Q: What is the target, and where is the site?

A: It is a DUF2141 domain-containing protein from Microvirga. The site is mostly loops: a leucine patch, an arginine-rich stretch and a largely nonpolar segment near the C-terminus.

Q: Here is the target: MFTVALFLYSDFGASATTLHVDAFGIQIGAGTVFAGLCVGGLDERSCQFGQTSPGRMAAIRFTFPELLPGTYAIAIFQDLNGNGRLDRTPLGLPLEPYGFSNDAGRLRRPTFAGASIQVGDQDLRIAVRLTVIPQAR

And the starting nanobody, numbered sequentially rather than by an antibody scheme: QVQLQESGGGLVQAGGSLRLSCAVSGIPGNEYSAYWYRQAPGKQRELVAIIWLDGETKYADSAKGRFTISRDNTKNTVYLQMDNLKPEDTAVYYCNARTLDGDYWGQGTQVTVSS

Predicted starting complex, target first:
Amino acid sequence: MFTVALFLYSDFGASATTLHVDAFGIQIGAGTVFAGLCVGGLDERSCQFGQTSPGRMAAIRFTFPELLPGTYAIAIFQDLNGNGRLDRTPLGLPLEPYGFSNDAGRLRRPTFAGASIQVGDQDLRIAVRLTVIPQAR
Amino acid sequence: QVQLQESGGGLVQAGGSLRLSCAVSGIPGNEYSAYWYRQAPGKQRELVAIIWLDGETKYADSAKGRFTISRDNTKNTVYLQMDNLKPEDTAVYYCNARTLDGDYWGQGTQVTVSS
């Protein structure tokens, strides 16, 4: 009985791990930046966008504390039109500045596997560079 | 100097086919992902198809099943095969090459589909 609740939730006896994410390519003053932690996929339902910043600097640090060891990906977007959502093309590609861990999607199709980072028992620091899809000027 | 040149457009009857080519120079064939866009009169430019470095592809719903994007890295050329063409496919078609450092556009080729 006594130990069943511990198995339900946690990493018994392990230190919490913090993932630090440096976001670059922010359009200064153009909208709120949302950073999401993803598991098992890169679609909106696979990511929890619980970190935000007003986007007032070209580089922003996000922190994801208390991570259990595992495989994660990071997705970041800047909400230029203020609707709180990642707007997409008909092909499902982001219309606003976006990026994934490991630069997934820049030259290769974005997949969870390509964006994956391994979180162990030590804190980790990664960079994510936001970009837009090619657009005519 | 990077240059993209589209060709293969023209006038075609509904139900017909065209093959567009995008000749790329100034970027090695293994260093860019490629995109086809189109712009119909009075409309915004829209993404039609993507082909990534590894040959993976993705299509707009309007193009699925009718259009095929492909690439030949030895000829440094990207193609768009367009089958079962419809009048609503009438547009200027543009290719784009995306590198780690930037995006490059061609000048476009006109496709006109008559009913």
């Amino acid at each position: 009985m006594f130990t069943v609740a511990l198995f339900l939730y946690s990493d018994f006896g392990a230190s919490a791990t913090t993932l630090h994410v440096d976001a670059f390519g922010i359009q200064i003053g153009a909208g709120t930046v949302f950073a999401g932690l993803c598991v098992g996929g890169l679609d909106e339902r696979s990511c929890q966008f619980g970190q935000t910043s007003p986007g007032r600097m070209a580089a922003i640090r996000f922190t994801f504390p208390e991570l259990l060891p595992g495989t994660y990906a990071i997705a970041i977007f800047q909400d230029l039109n203020g609707n709180g959502r990642l707007d997409r093309t008909p092909l499902g590609l982001p219309l606003e500045p976006y990026g994934f861990s490991n630069d997934a999607g820049r030259l290769r199709r974005p997949t969870f596997a390509g964006a994956s980072i391994q979180v162990g028992d030590q804190d980790l620091r990664i960079a994510v560079r936001l970009t837009v899809i090619p657009q005519a000027r | 100097q990077v240059q993209l040149q589209e060709s293969g457009g023209g006038l075609v009857q509904a139900g017909g086919s065209l093959r567009l080519s995008c000749a790329v120079s100034g970027i090695p064939g293994n260093e860019y992902s490629a995109y086809w866009y189109r712009q119909a009169p009075g409309k915004q430019r829209e993404l039609v198809a993507i082909i990534w470095l590894d040959g993976e592809t993705k299509y707009a719903d309007s193009a699925k099943g009718r259009f095929t994007i492909s690439r030949d890295n030895t000829k440094n050329t990207v193609y768009l095969q367009m089958d079962n063409l419809k009048p609503e496919d009438t547009a200027v078609y543009y290719c784009n090459a995306r590198t780690l450092d930037g995006d490059y556009w061609g000048q476009g080729t006109q496709v006109t589909v008559s009913s």

How certain is what follows?

A: All structures and outcomes here are computed predictions, unverified by measurement.

Q: Quick check on isoleucine in place of both Glu31 and Lys58 in the binder: gain, loss, or wash?

A: A large predicted loss. Glu31 in CDR1 only grazes target Leu107, while Lys58 in CDR2 rests against target Leu91 and hydrogen-bonds to its backbone. The variant has no reliable pose to explain the loss. The starting design remains the parent, the running best that each trial builds on.

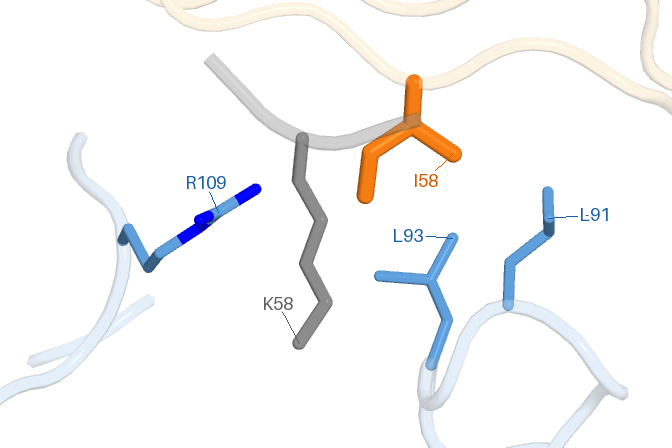
Isoleucine (orange) in place of Lys58 (gray), with target Leu91, Leu93 and Arg109 (blue). Throughout, dashed lines are the polar contacts of just the one model drawn; the text counts only contacts that most of the models share.

Q: Is leucine in place of Ser33, with phenylalanine in place of Trp52, an upgrade or a downgrade?

A: A predicted downgrade. Ser33 hydrogen-bonds to target Arg106's backbone, and Trp52 lies against target Leu107, Arg108 and Arg109. Losing the hydroxyl or shrinking the ring could matter, but the new pose is uncertain.

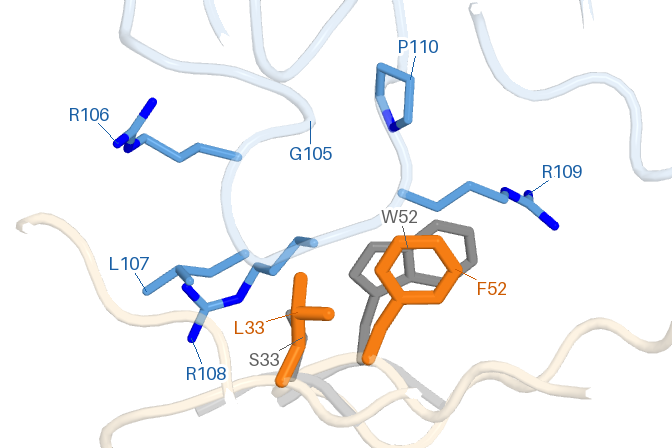
Phenylalanine in place of Trp52 and leucine in place of Ser33, beside target Gly105 through Pro110.

Q: Do alanine in place of Glu31 and methionine in place of Leu53 strengthen binding?

A: No; predicted binding roughly matches the parent's. Alanine still grazes target Leu107. Methionine keeps leucine's contacts with target Leu107 and Arg108, including a backbone-to-backbone hydrogen bond to Leu107 that needs no particular side chain.

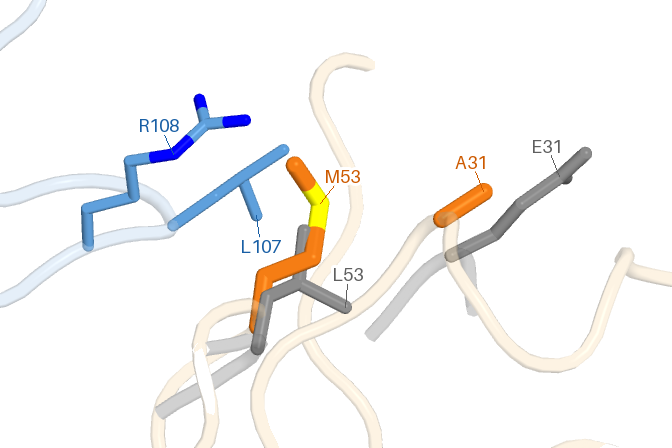
Methionine in place of Leu53 and alanine in place of Glu31, with target Leu107 and Arg108.

Q: Isoleucine in place of Ser33, asparagine in place of Gly102: gain, loss, or wash?

A: A wash, as modelled. Isoleucine loses the hydrogen bond to target Arg106 but still touches Leu107. In CDR3, position 102 gives up only a glancing contact with target Arg106.

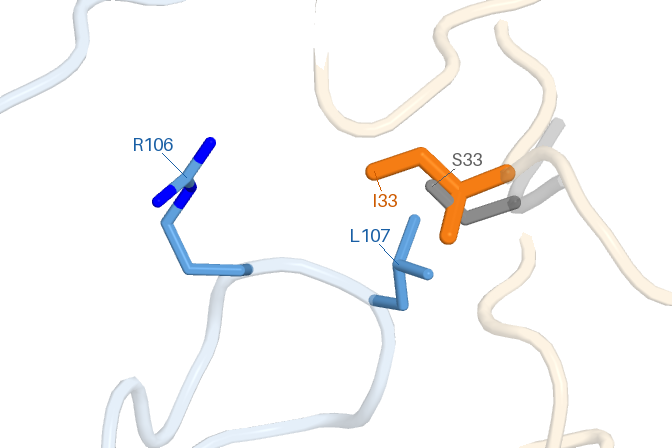
Isoleucine in place of Ser33, with target Arg106 and Leu107.

Q: Is tryptophan in place of both Asp54 and Asp101 an upgrade or a downgrade?

A: A steep predicted downgrade, with no dependable pose. The aspartates only brush target Arg108 and Arg106, respectively, but trading negative charge for bulk may suit this positive loop poorly.

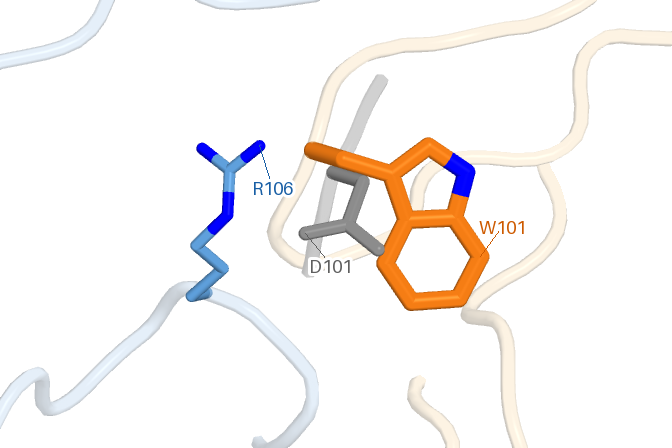
Tryptophan in place of Asp101, overlaid on the parent's pose, with target Arg106.

Q: Does isoleucine in place of both Glu31 and Lys58, now with aspartate in place of Thr99, strengthen binding?

A: No, predicted binding weakens. Ile31 leaves the interface, and Ile58 touches target Leu91 and Arg109 without lysine's hydrogen bond. Binder positions 53 and 99 lose their backbone bonds to target Leu107 and Arg106. The drop is smaller than with the isoleucines alone, so aspartate may help in this setting.

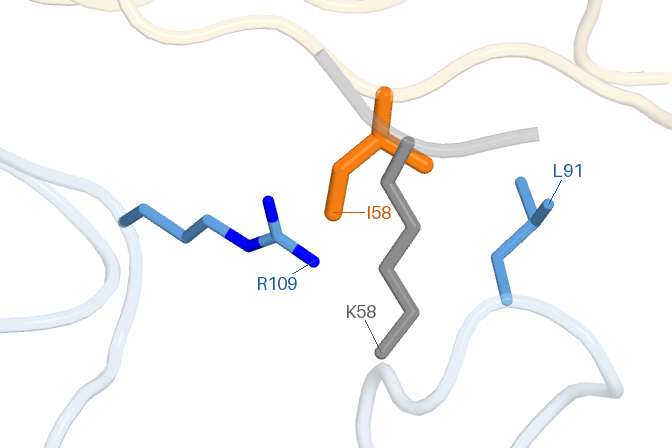
Isoleucine in place of Lys58, with target Leu91 and Arg109.

Q: Aspartate in place of both Glu56 and Thr99: gain, loss, or wash?

A: A predicted gain, and this becomes the parent. The shorter Asp56 keeps the salt bridge to target Arg109 without glutamate's packing, and Asp99 keeps the backbone bond to target Arg106. The pose shifts: framework Tyr37 moves from target Pro134 to Ile133, and framework Gln39 reaches target Ala136. The gain may reflect this reseating; neither edit can be credited alone.

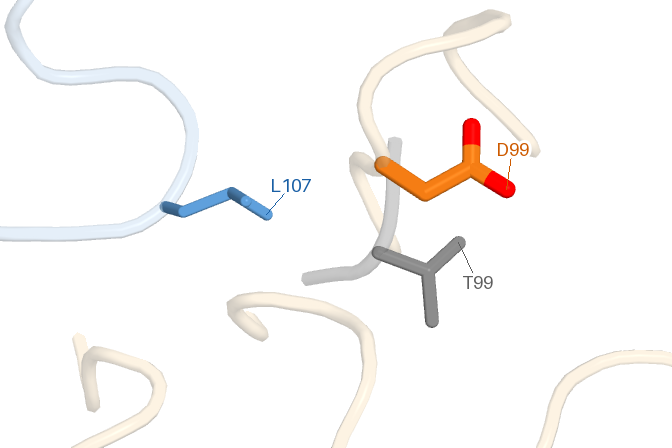
Aspartate in place of Thr99, with target Leu107.

Q: Valine in place of Leu53, leucine in place of Lys58, serine in place of Gly102: upgrade or downgrade?

A: A predicted upgrade, and all three carry forward. Leu58 covers target Leu91 and Leu93, whereas lysine touches Leu91 while holding a positive charge near target Arg109. Better nonpolar contact and less repulsion plausibly help. Val53 also keeps the backbone bond to target Leu107 and adds contact with Arg108, while Ser102 turns a glancing contact into a backbone bond to target Arg106.

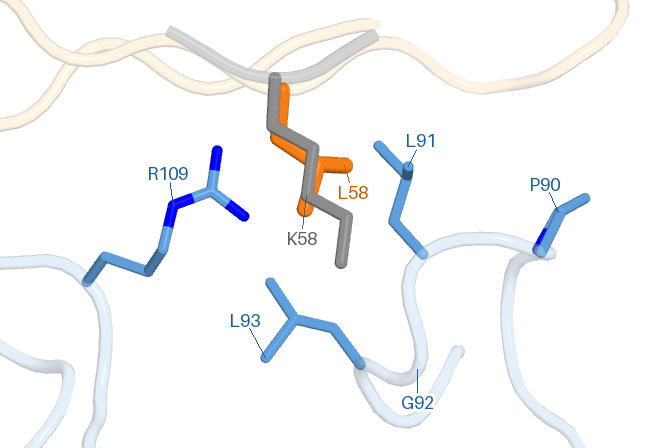
Leucine in place of Lys58, with target Pro90 through Leu93 and Arg109.

Q: Does tyrosine in place of both Ser33 and Asp56, with glycine in place of Ser102, strengthen binding?

A: No, predicted binding weakens sharply, and no reliable pose emerges. Both serines bond to target Arg106 in the parent. Crowding at position 33 or losing the salt bridge to target Arg109 could be responsible.

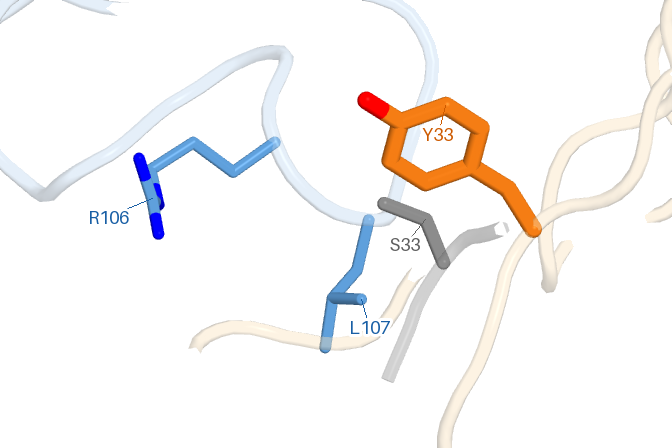
Tyrosine in place of Ser33, with target Arg106 and Leu107.

Q: Threonine in place of Asp99, glycine in place of Ser102: gain, loss, or wash?

A: A computed wash, so the parent stays. Both positions still bond to target Arg106 through their backbones. Undoing these edits together changes little, suggesting that the earlier gains rest more on CDR2.

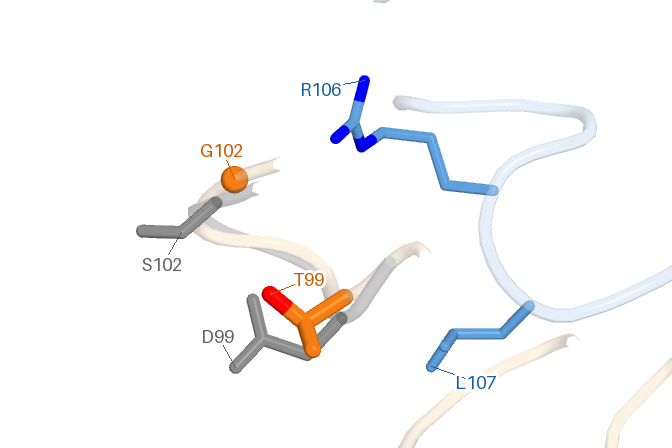
Threonine in place of Asp99 and glycine in place of Ser102, with target Arg106 and Leu107.

Q: Serine in place of both Asp54 and Asp103, threonine in place of Ser102: upgrade or downgrade?

A: A large predicted downgrade. Binder Asp103 forms a salt bridge with target Arg106, touches Thr131 and Val132, and bonds to Val132's backbone. Ser103 merely touches target Pro134. Thr102 also loses its bond to target Arg106, while position 54 still grazes Arg108, so the CDR3 edits seem the likelier cause.

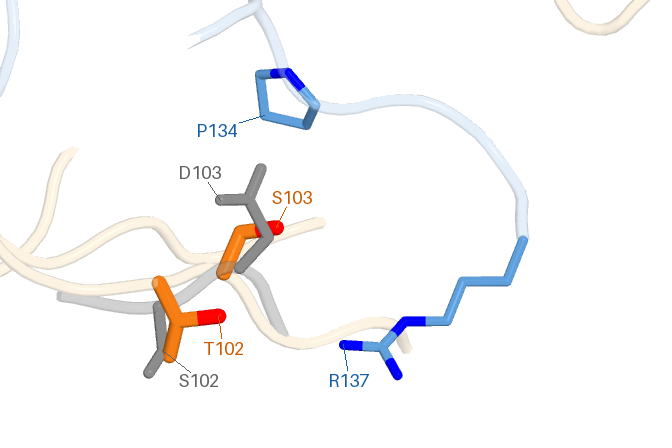
Serine in place of Asp103 and threonine in place of Ser102, with the parent overlaid on the new pose, beside target Pro134 and Arg137.

Q: Do tyrosine in place of Asp99, asparagine in place of Asp101 and arginine in place of Asp103 strengthen binding?

A: No, modelled binding is far weaker. Tyr99 loses the backbone bond to target Arg106, and Asn101 touches target Arg129 without its former hydrogen bond. Arg103 lies against target Thr131 and Ile133, but the salt bridge to Arg106 is gone. A more positive CDR3 probably fits these arginines badly.

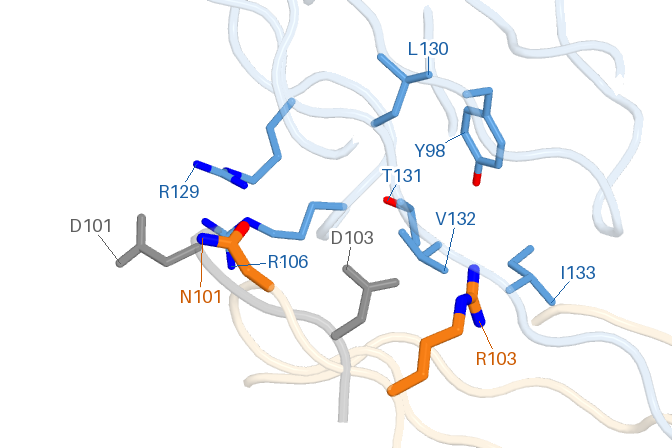
Arginine in place of Asp103 and asparagine in place of Asp101, with target Arg106 and Arg129 through Ile133.

Q: Tyrosine in place of Ser33, glutamate in place of Tyr59, serine in place of Asp99: gain, loss, or wash?

A: A heavy predicted loss, without a trustworthy pose. In the parent, Ser33 and Asp99 bond to target Arg106, and Tyr59 skims target Leu91. Tyrosine at 33 again accompanies a large drop, hinting that its ring fits poorly, though no trial isolates it.

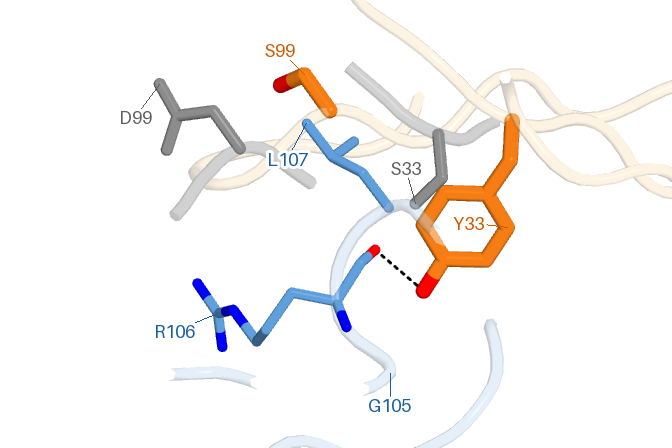
Tyrosine in place of Ser33 and serine in place of Asp99, with target Gly105, Arg106 and Leu107.

Q: Is glutamine in place of Ser33, with phenylalanine in place of Arg98, an upgrade or a downgrade?

A: A major predicted downgrade. The edits replace serine's hydroxyl, which bonds to target Arg106, and the arginine resting on target Thr131. The new pose is too uncertain to show which matters.

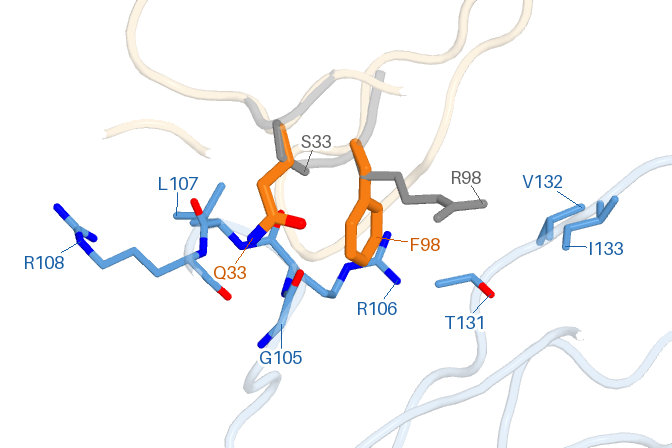
Phenylalanine in place of Arg98 and glutamine in place of Ser33, overlaid on the parent's pose, with target Gly105 through Arg108 and Thr131 through Ile133.

Q: Do isoleucine in place of Pro28, glutamate in place of Asp56 and phenylalanine in place of Leu58 strengthen binding?

A: No; expected binding stays about level. Position 28 remains off the interface, and glutamate keeps the salt bridge to target Arg109. Phenylalanine still covers target Leu91 and Leu93 and also reaches Thr89, with no evident net benefit.

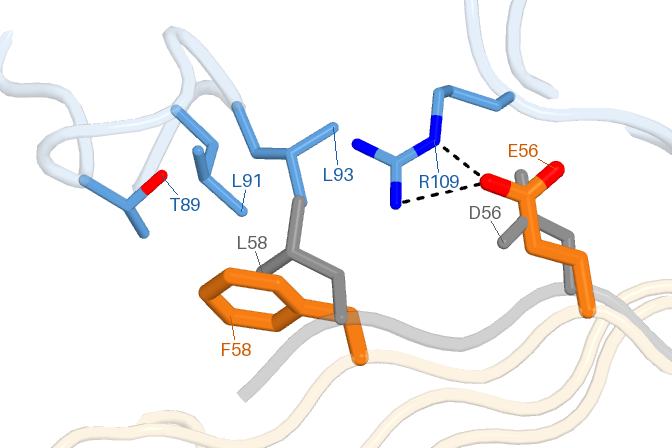
Phenylalanine in place of Leu58 and glutamate in place of Asp56, with target Thr89, Leu91, Leu93 and Arg109.

Q: Valine in place of Arg98, tyrosine in place of Leu100: gain, loss, or wash?

A: A predicted loss. Position 98 moves from target Thr131 to Arg106, and position 100 trades packing against target Leu107 for a backbone bond to Arg129. Binder Leu58 also loses target Leu91, so reduced nonpolar contact may be the cost.

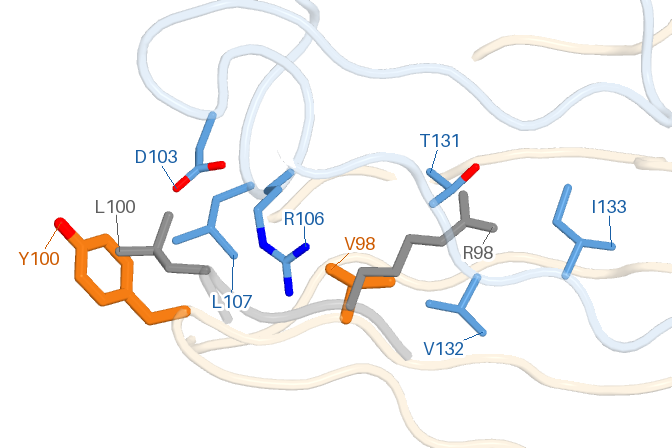
Valine in place of Arg98 and tyrosine in place of Leu100, with target Arg106, Leu107 and Thr131 through Ile133.

Q: Which design comes out best overall?

A: The one carrying Val53, Asp56, Leu58, Asp99 and Ser102. It is predicted to bind far better than the start, with moderate confidence in its interface.

Its sequence is: QVQLQESGGGLVQAGGSLRLSCAVSGIPGNEYSAYWYRQAPGKQRELVAIIWVDGDTLYADSAKGRFTISRDNTKNTVYLQMDNLKPEDTAVYYCNARDLDSDYWGQGTQVTVSS

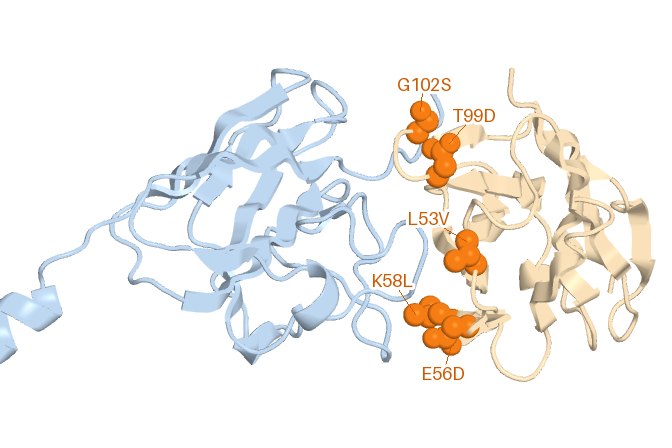
The final complex, with the target pale blue, the binder pale orange and side chains that differ from the start as orange spheres.

Q: So what does this target want from a binder?

A: The predictions favor acids facing its arginines: aspartate or glutamate at binder position 56 for target Arg109, and binder Asp103 for target Arg106. They favor leucine or phenylalanine at 58 against target Leu91 and Leu93, though being nonpolar may not suffice, since both variants with isoleucine there fare worse.

The favored design keeps Trp52, Val53 and Leu100 around target Leu107, and framework Tyr37, Arg45 and Trp105 against target Ile133. Binder positions 53, 99 and 102 bond through their backbones and tolerate some substitutions, while 33 accepts serine or, in the starting background, isoleucine.

The predictions discourage stripping acids from CDR3, replacing Arg98, putting tyrosine at 33, or crowding the target's arginine loop with extra tryptophans, though each warning comes from edits made in combination.